Mutating a minibinder against a DinB-like protein

The target is a DinB-like domain-containing protein from Rhodothermales. Every structure and outcome here is computed, and no affinity has been measured.

Target sequence: MTHRPEPGEFAPYFGRYVDLAPEADLGYALRPSRLAAFLRDLDPSLGARRYAPDKWTLAGVSQHVIDTERIFAARALRIARGDSTPLPGFDEVALGAAMPQDRPLAALADELDGVRASTVNLFASLSEADLLRLGTVSGHALSARAAGWILAGHERHHVRVIRERYLGT

Starting binder: MSEEIKKARKLARELLEKLFKENGIPGYFFLDKYNKVWKEFKEEMLEKTDLTEKEISKIFYNVTWEIQEKKGLDF

The 75-residue binder lays its second and third helices against the target's helical stretch from P12 to D19, with helix 2 also reaching target S138 to H140. A binder loop lies by target D91 and V93, and the tail residues D74 and F75 reach target Y17, Y51, K55, H157 and R165. This design is the current lead.

Computed for I25L/N35D: much weaker binding to the target. Binder residue 25 loses its packing on target V93. In helix 2, D35 still touches target H140 but loses the hydrogen bond to the S138 backbone. Aspartate lacks asparagine's amide donor, which may explain that loss, though either mutation could cause the decline.

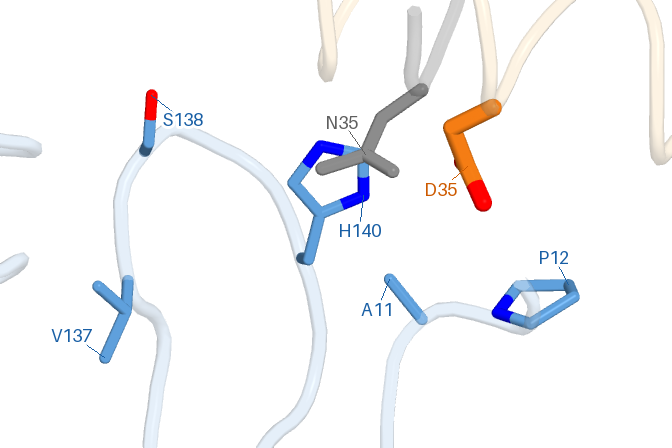
N35D near target P12, S138 and H140, with the old side chain gray, the new one orange and target residues blue. In every panel, a dashed line is a polar contact in that particular model; the text counts only contacts that most of the models share.

Looked at Y28F/Y34L today. Predicted call: reduces binding. Without its hydroxyl, binder loop residue 28 only grazes target D91. L34 in helix 2 still meets target Y13, but a leucine may cover that ring less well than a tyrosine does.

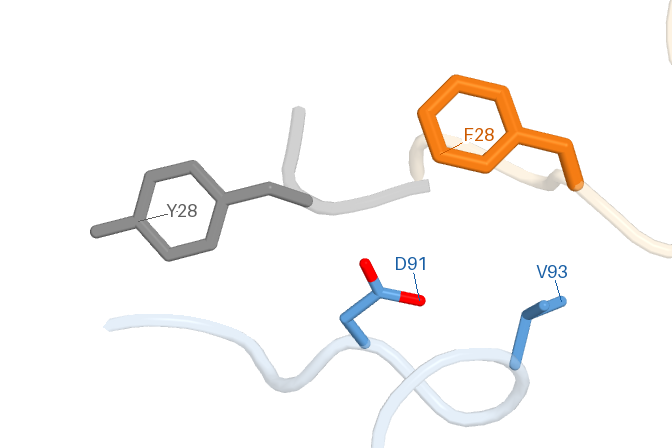
Y28F near target D91 and V93, with the old binder laid onto the new pose.

The binder bearing K54S/K58A/F75I is predicted to engage the target far less tightly than the current lead does. Shortening the helix 3 lysines removes packing on target P7 and a salt bridge to target D19. In the tail, I75 keeps its backbone hydrogen bond to target Y17 but loses those to R16 and H157, perhaps because the branched side chain seats the tail differently.

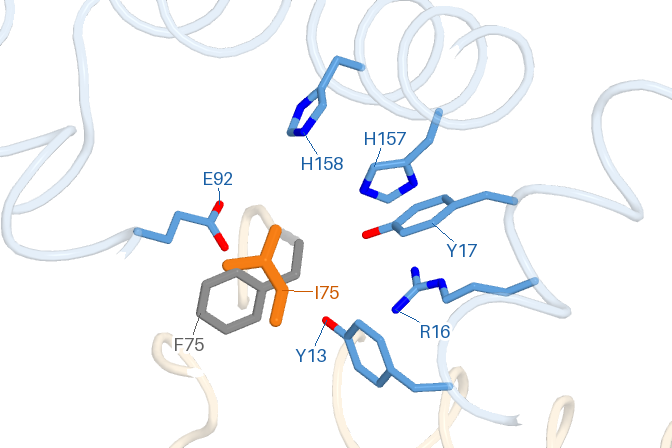
F75I among target Y13, R16, Y17, E92 and H157.

Note re D32V/W38Y: leaves predicted affinity about as is. On binder helix 2, V32 still rests on target S138 and Y38 on target P12, so a smaller ring seems adequate against that proline. The current lead stays.

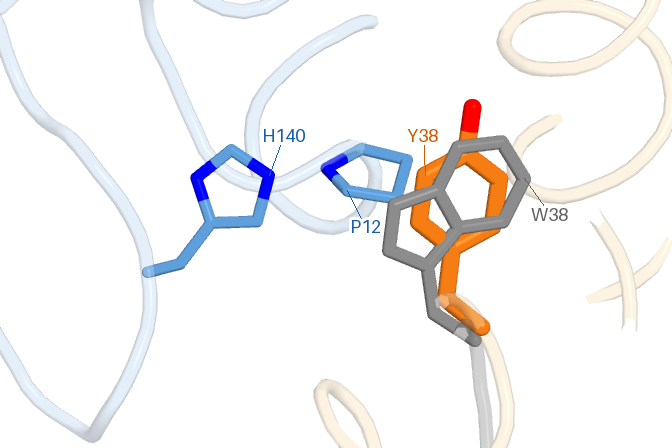
W38Y beside target P12 and H140.

Computed for L31H/K54S: essentially unaltered binding. Binder H31 gives up target S138 but keeps the aromatic pair Y13 and F14, and S54 still reaches target P7. Since K54S is tolerated here, its earlier partners K58A and F75I become the likelier sources of that decline.

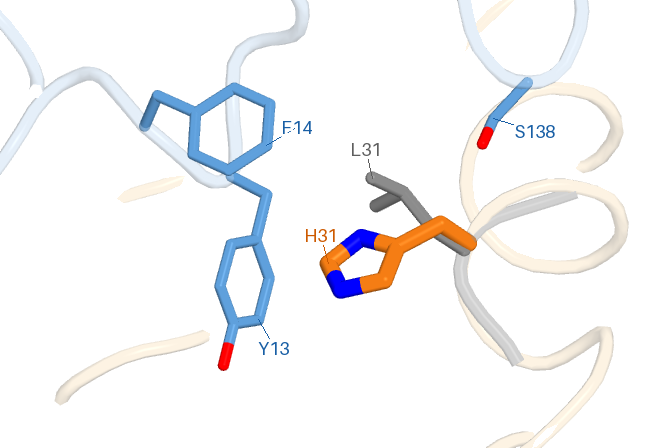
L31H beside target Y13, F14 and S138.

Looked at P26L/D32A today. Predicted call: little change in binding. Binder L26, like the proline, only brushes target Y13 and V93, and A32 draws back from target S138. The acid at 32 again looks dispensable.

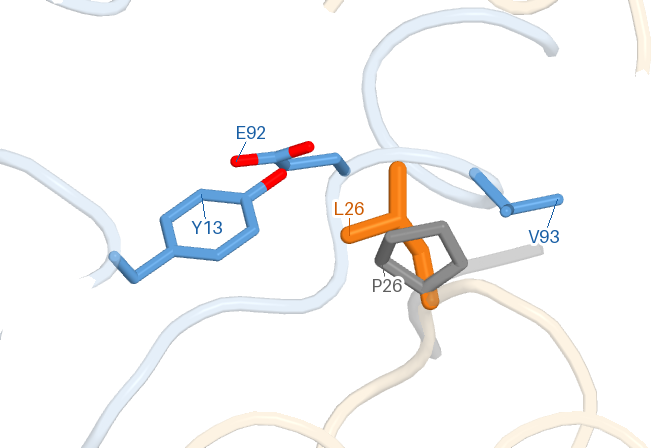
P26L near target Y13, E92 and V93.

The binder bearing P26G/L31M/Q68M is predicted to engage the target more tightly than the current lead does. G26 makes a backbone-to-backbone hydrogen bond with target E92, plausibly helped by the flexibility and free NH that proline lacks. M31 keeps packing on target Y13 and F14. In helix 3, M68 trades hydrogen bonds to target Y13 and R16 for packing on Y13, whose ring should suit a pliable nonpolar side chain. No one mutation can be credited, and all three enter the current lead.

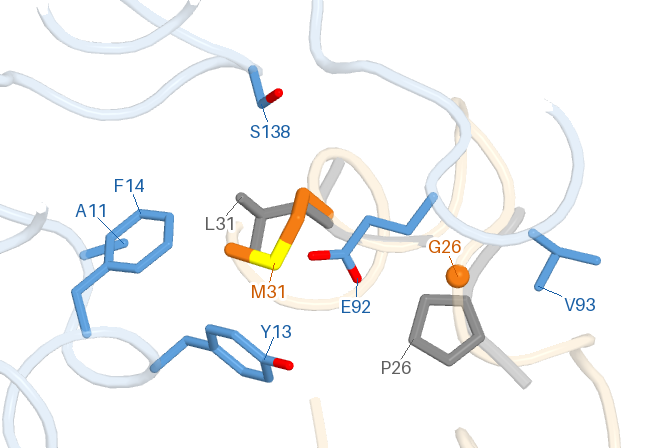
L31M and P26G with target Y13, F14, E92, V93 and S138.

Note re N35Q/D74H: greatly weakens predicted affinity. The longer Q35 touches target A11 and H140 but misses the S138 backbone bond. Binder H74 hydrogen-bonds to target Y51 and R165, yet without a negative charge it forfeits the salt bridges to K55 and R165. Both replacements of N35 have now lost the same bond, suggesting that asparagine's reach matters.

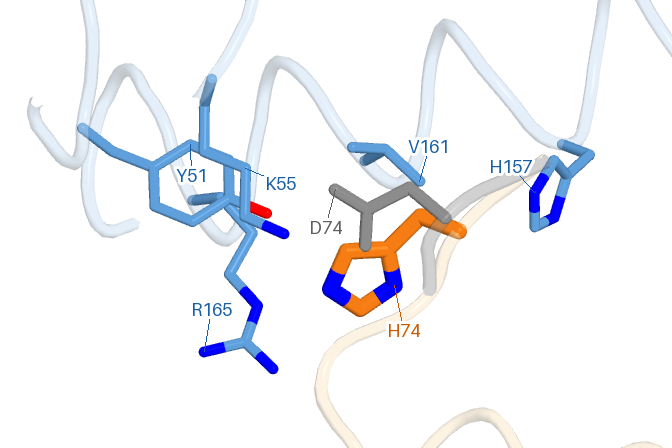
D74H among target Y51, K55, H157, V161 and R165.

Computed for I25F/Y61M: tighter binding. Binder I25 was only skimming target V93, whereas the larger F25 packs on target Y13 and E92, and nearby binder G27 gains a backbone hydrogen bond to target D91. M61 stays on target P12 and G15 but lets go of R16 and D19, and binder D74 loses its R165 salt bridge. The closer loop contact may outweigh these losses. Both mutations join the current lead.

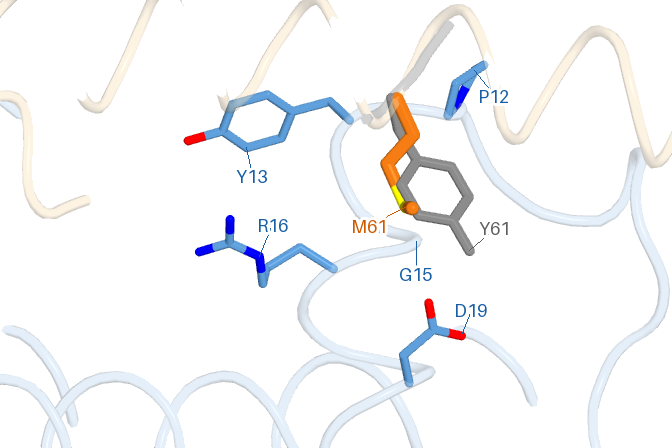
Y61M along target P12, G15, R16 and D19.

Looked at F25V/D32L/F75E today. Predicted call: sharply reduces binding. Binder F75 was packing on target W56, H64 and E92. E75 loses that packing and puts a negative charge near E92, a likely repulsion. The smaller V25 keeps target Y13 but loses E92, and L32 cannot make the hydrogen bond that D32 had formed to target S138.

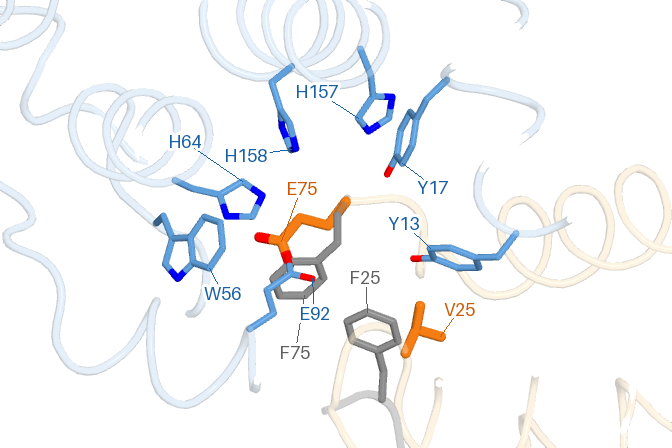
F75E and F25V with target Y13, Y17, W56, H64 and E92.

The binder bearing Y34H/E53I/S57D is predicted to engage the target much less tightly than the current lead does. H34 still packs on target Y13 but loses tyrosine's hydrogen bond to its backbone, probably for lack of reach. On helix 3, I53 and D57 give up faint contacts with target G8 and P12, while binder K54 and F60 come off target P7 and P12. The damage may be shared between the helices.

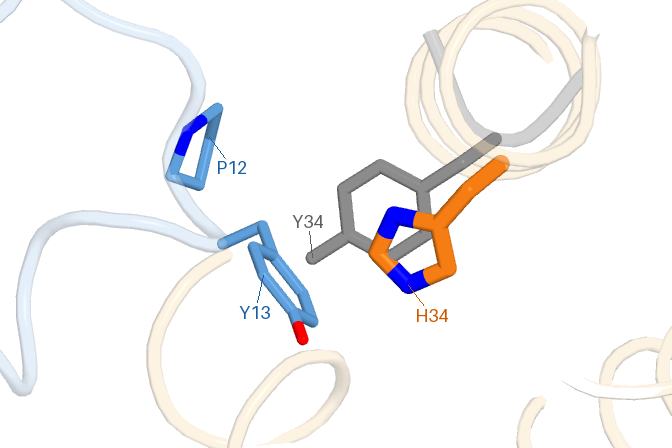
Y34H beside target P12 and Y13.

Note re Y28S/K54M/D74N: leaves predicted affinity roughly as is. Binder S28 only skims target F90, and M54 keeps P7. N74 switches its hydrogen bond from target Y51 to Y17 and keeps the backbone bond to H157. A small polar side chain seems to serve here even without charge. The current lead stays.

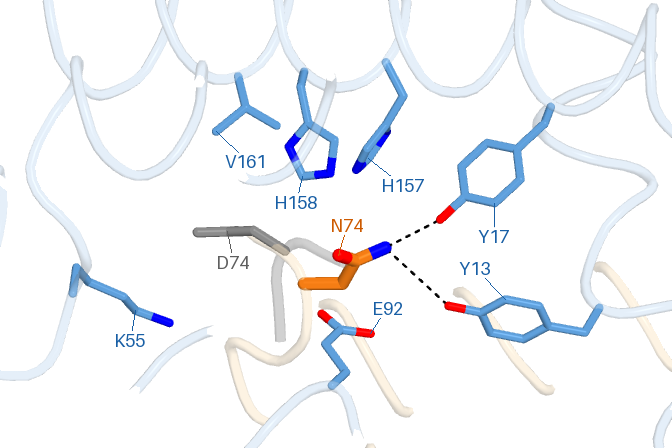
D74N among target Y17, K55, H157 and V161.

Computed for M31V/D74F: much weaker binding. The short, branched V31 leaves target Y13 and F14 for S138, and binder F25 and T64 lose Y13 too. F74 lies against target R165 but cannot hydrogen-bond to Y51. Stripping cover from Y13 and putting a bulky ring in a polar site are both plausible costs.

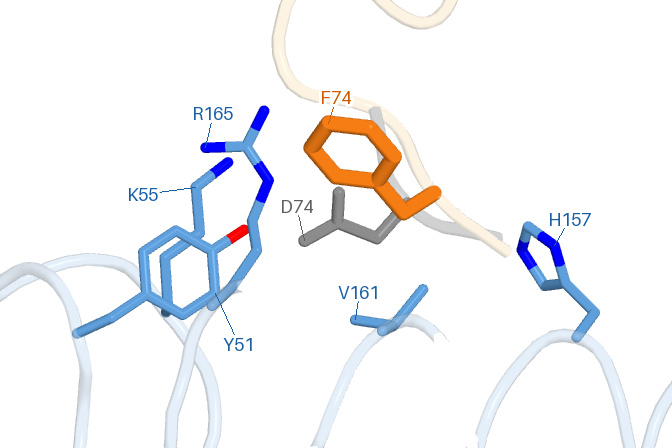
D74F among target Y51, K55, H157, V161 and R165.

Looked at E53R/M68Q/F75W today. Predicted call: reduces binding. Binder R53 finds no lasting partner, Q68 both packs on and hydrogen-bonds to target Y13, and W75 keeps phenylalanine's contacts while adding a backbone bond to target H157. These local contacts do not explain the decline. It may come from elsewhere, as binder F25 leaves target Y13 and binder G27 and Y34 lose hydrogen bonds.

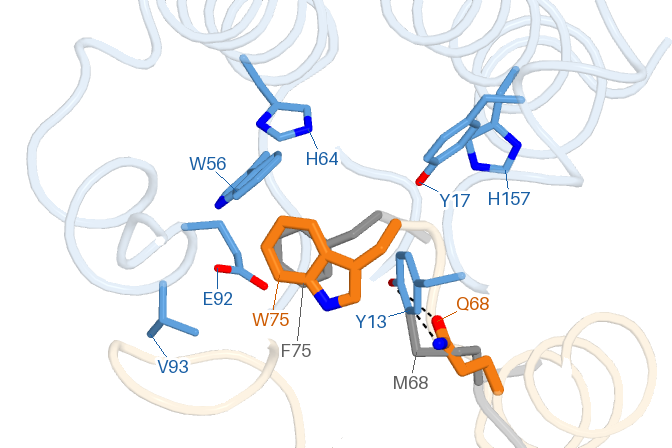
F75W and M68Q with target Y13, Y17, W56, H64 and E92.

The binder bearing Y28W/D74E/F75Y is predicted to engage the target less tightly than the current lead does. W28 stays on target F90, and the longer E74 restores a salt bridge to target R165. However, Y75 loses target H64, perhaps because its hydroxyl fits poorly, and binder G27 loses its bond to target D91. The added salt bridge apparently does not compensate.

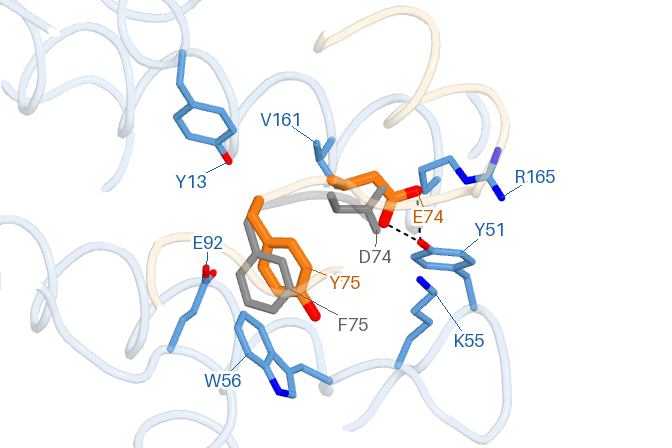
F75Y and D74E with target Y51, K55, W56, E92 and R165.

The best design overall carries I25F/P26G/L31M/Y61M/Q68M, from rounds seven and nine. It is predicted to bind more tightly than the start, with a confidently modelled interface.

Final binder: MSEEIKKARKLARELLEKLFKENGFGGYFFMDKYNKVWKEFKEEMLEKTDLTEKEISKIFMNVTWEIMEKKGLDF

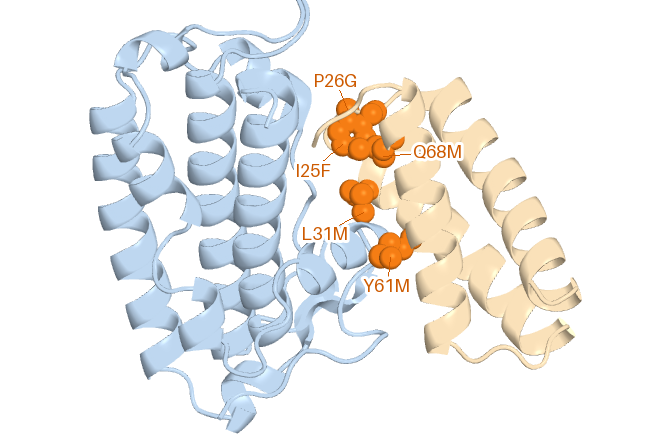
The final complex, with the target pale blue, the binder pale orange and side chains that differ from the start as orange spheres.

Because the mutations came in groups, preferences at single positions remain inferences. The predictions favor surrounding target Y13 with aromatic and flexible nonpolar side chains, supplied by binder F25, M31, Y34, W65 and M68, with T64 alongside. Binder W38, F60 and M61 cover target P12. Glycine at binder 26 accompanies a loop that can hydrogen-bond to the target through its backbone, and Y34 and N35 appear to have the reach and donors for the backbone at target Y13 and S138.

In the binder's tail, the predictions favor a small polar residue at 74, aspartate or asparagine, and phenylalanine at 75 against target W56, H64 and E92. Binder positions 32 and 54 look more forgiving, and salt bridges alone are a poor guide. The changes to avoid are valine at 25 or 31, shorter side chains at 34, loss of N35, rings at 74, and nonaromatic residues at 75, especially an acid beside target E92.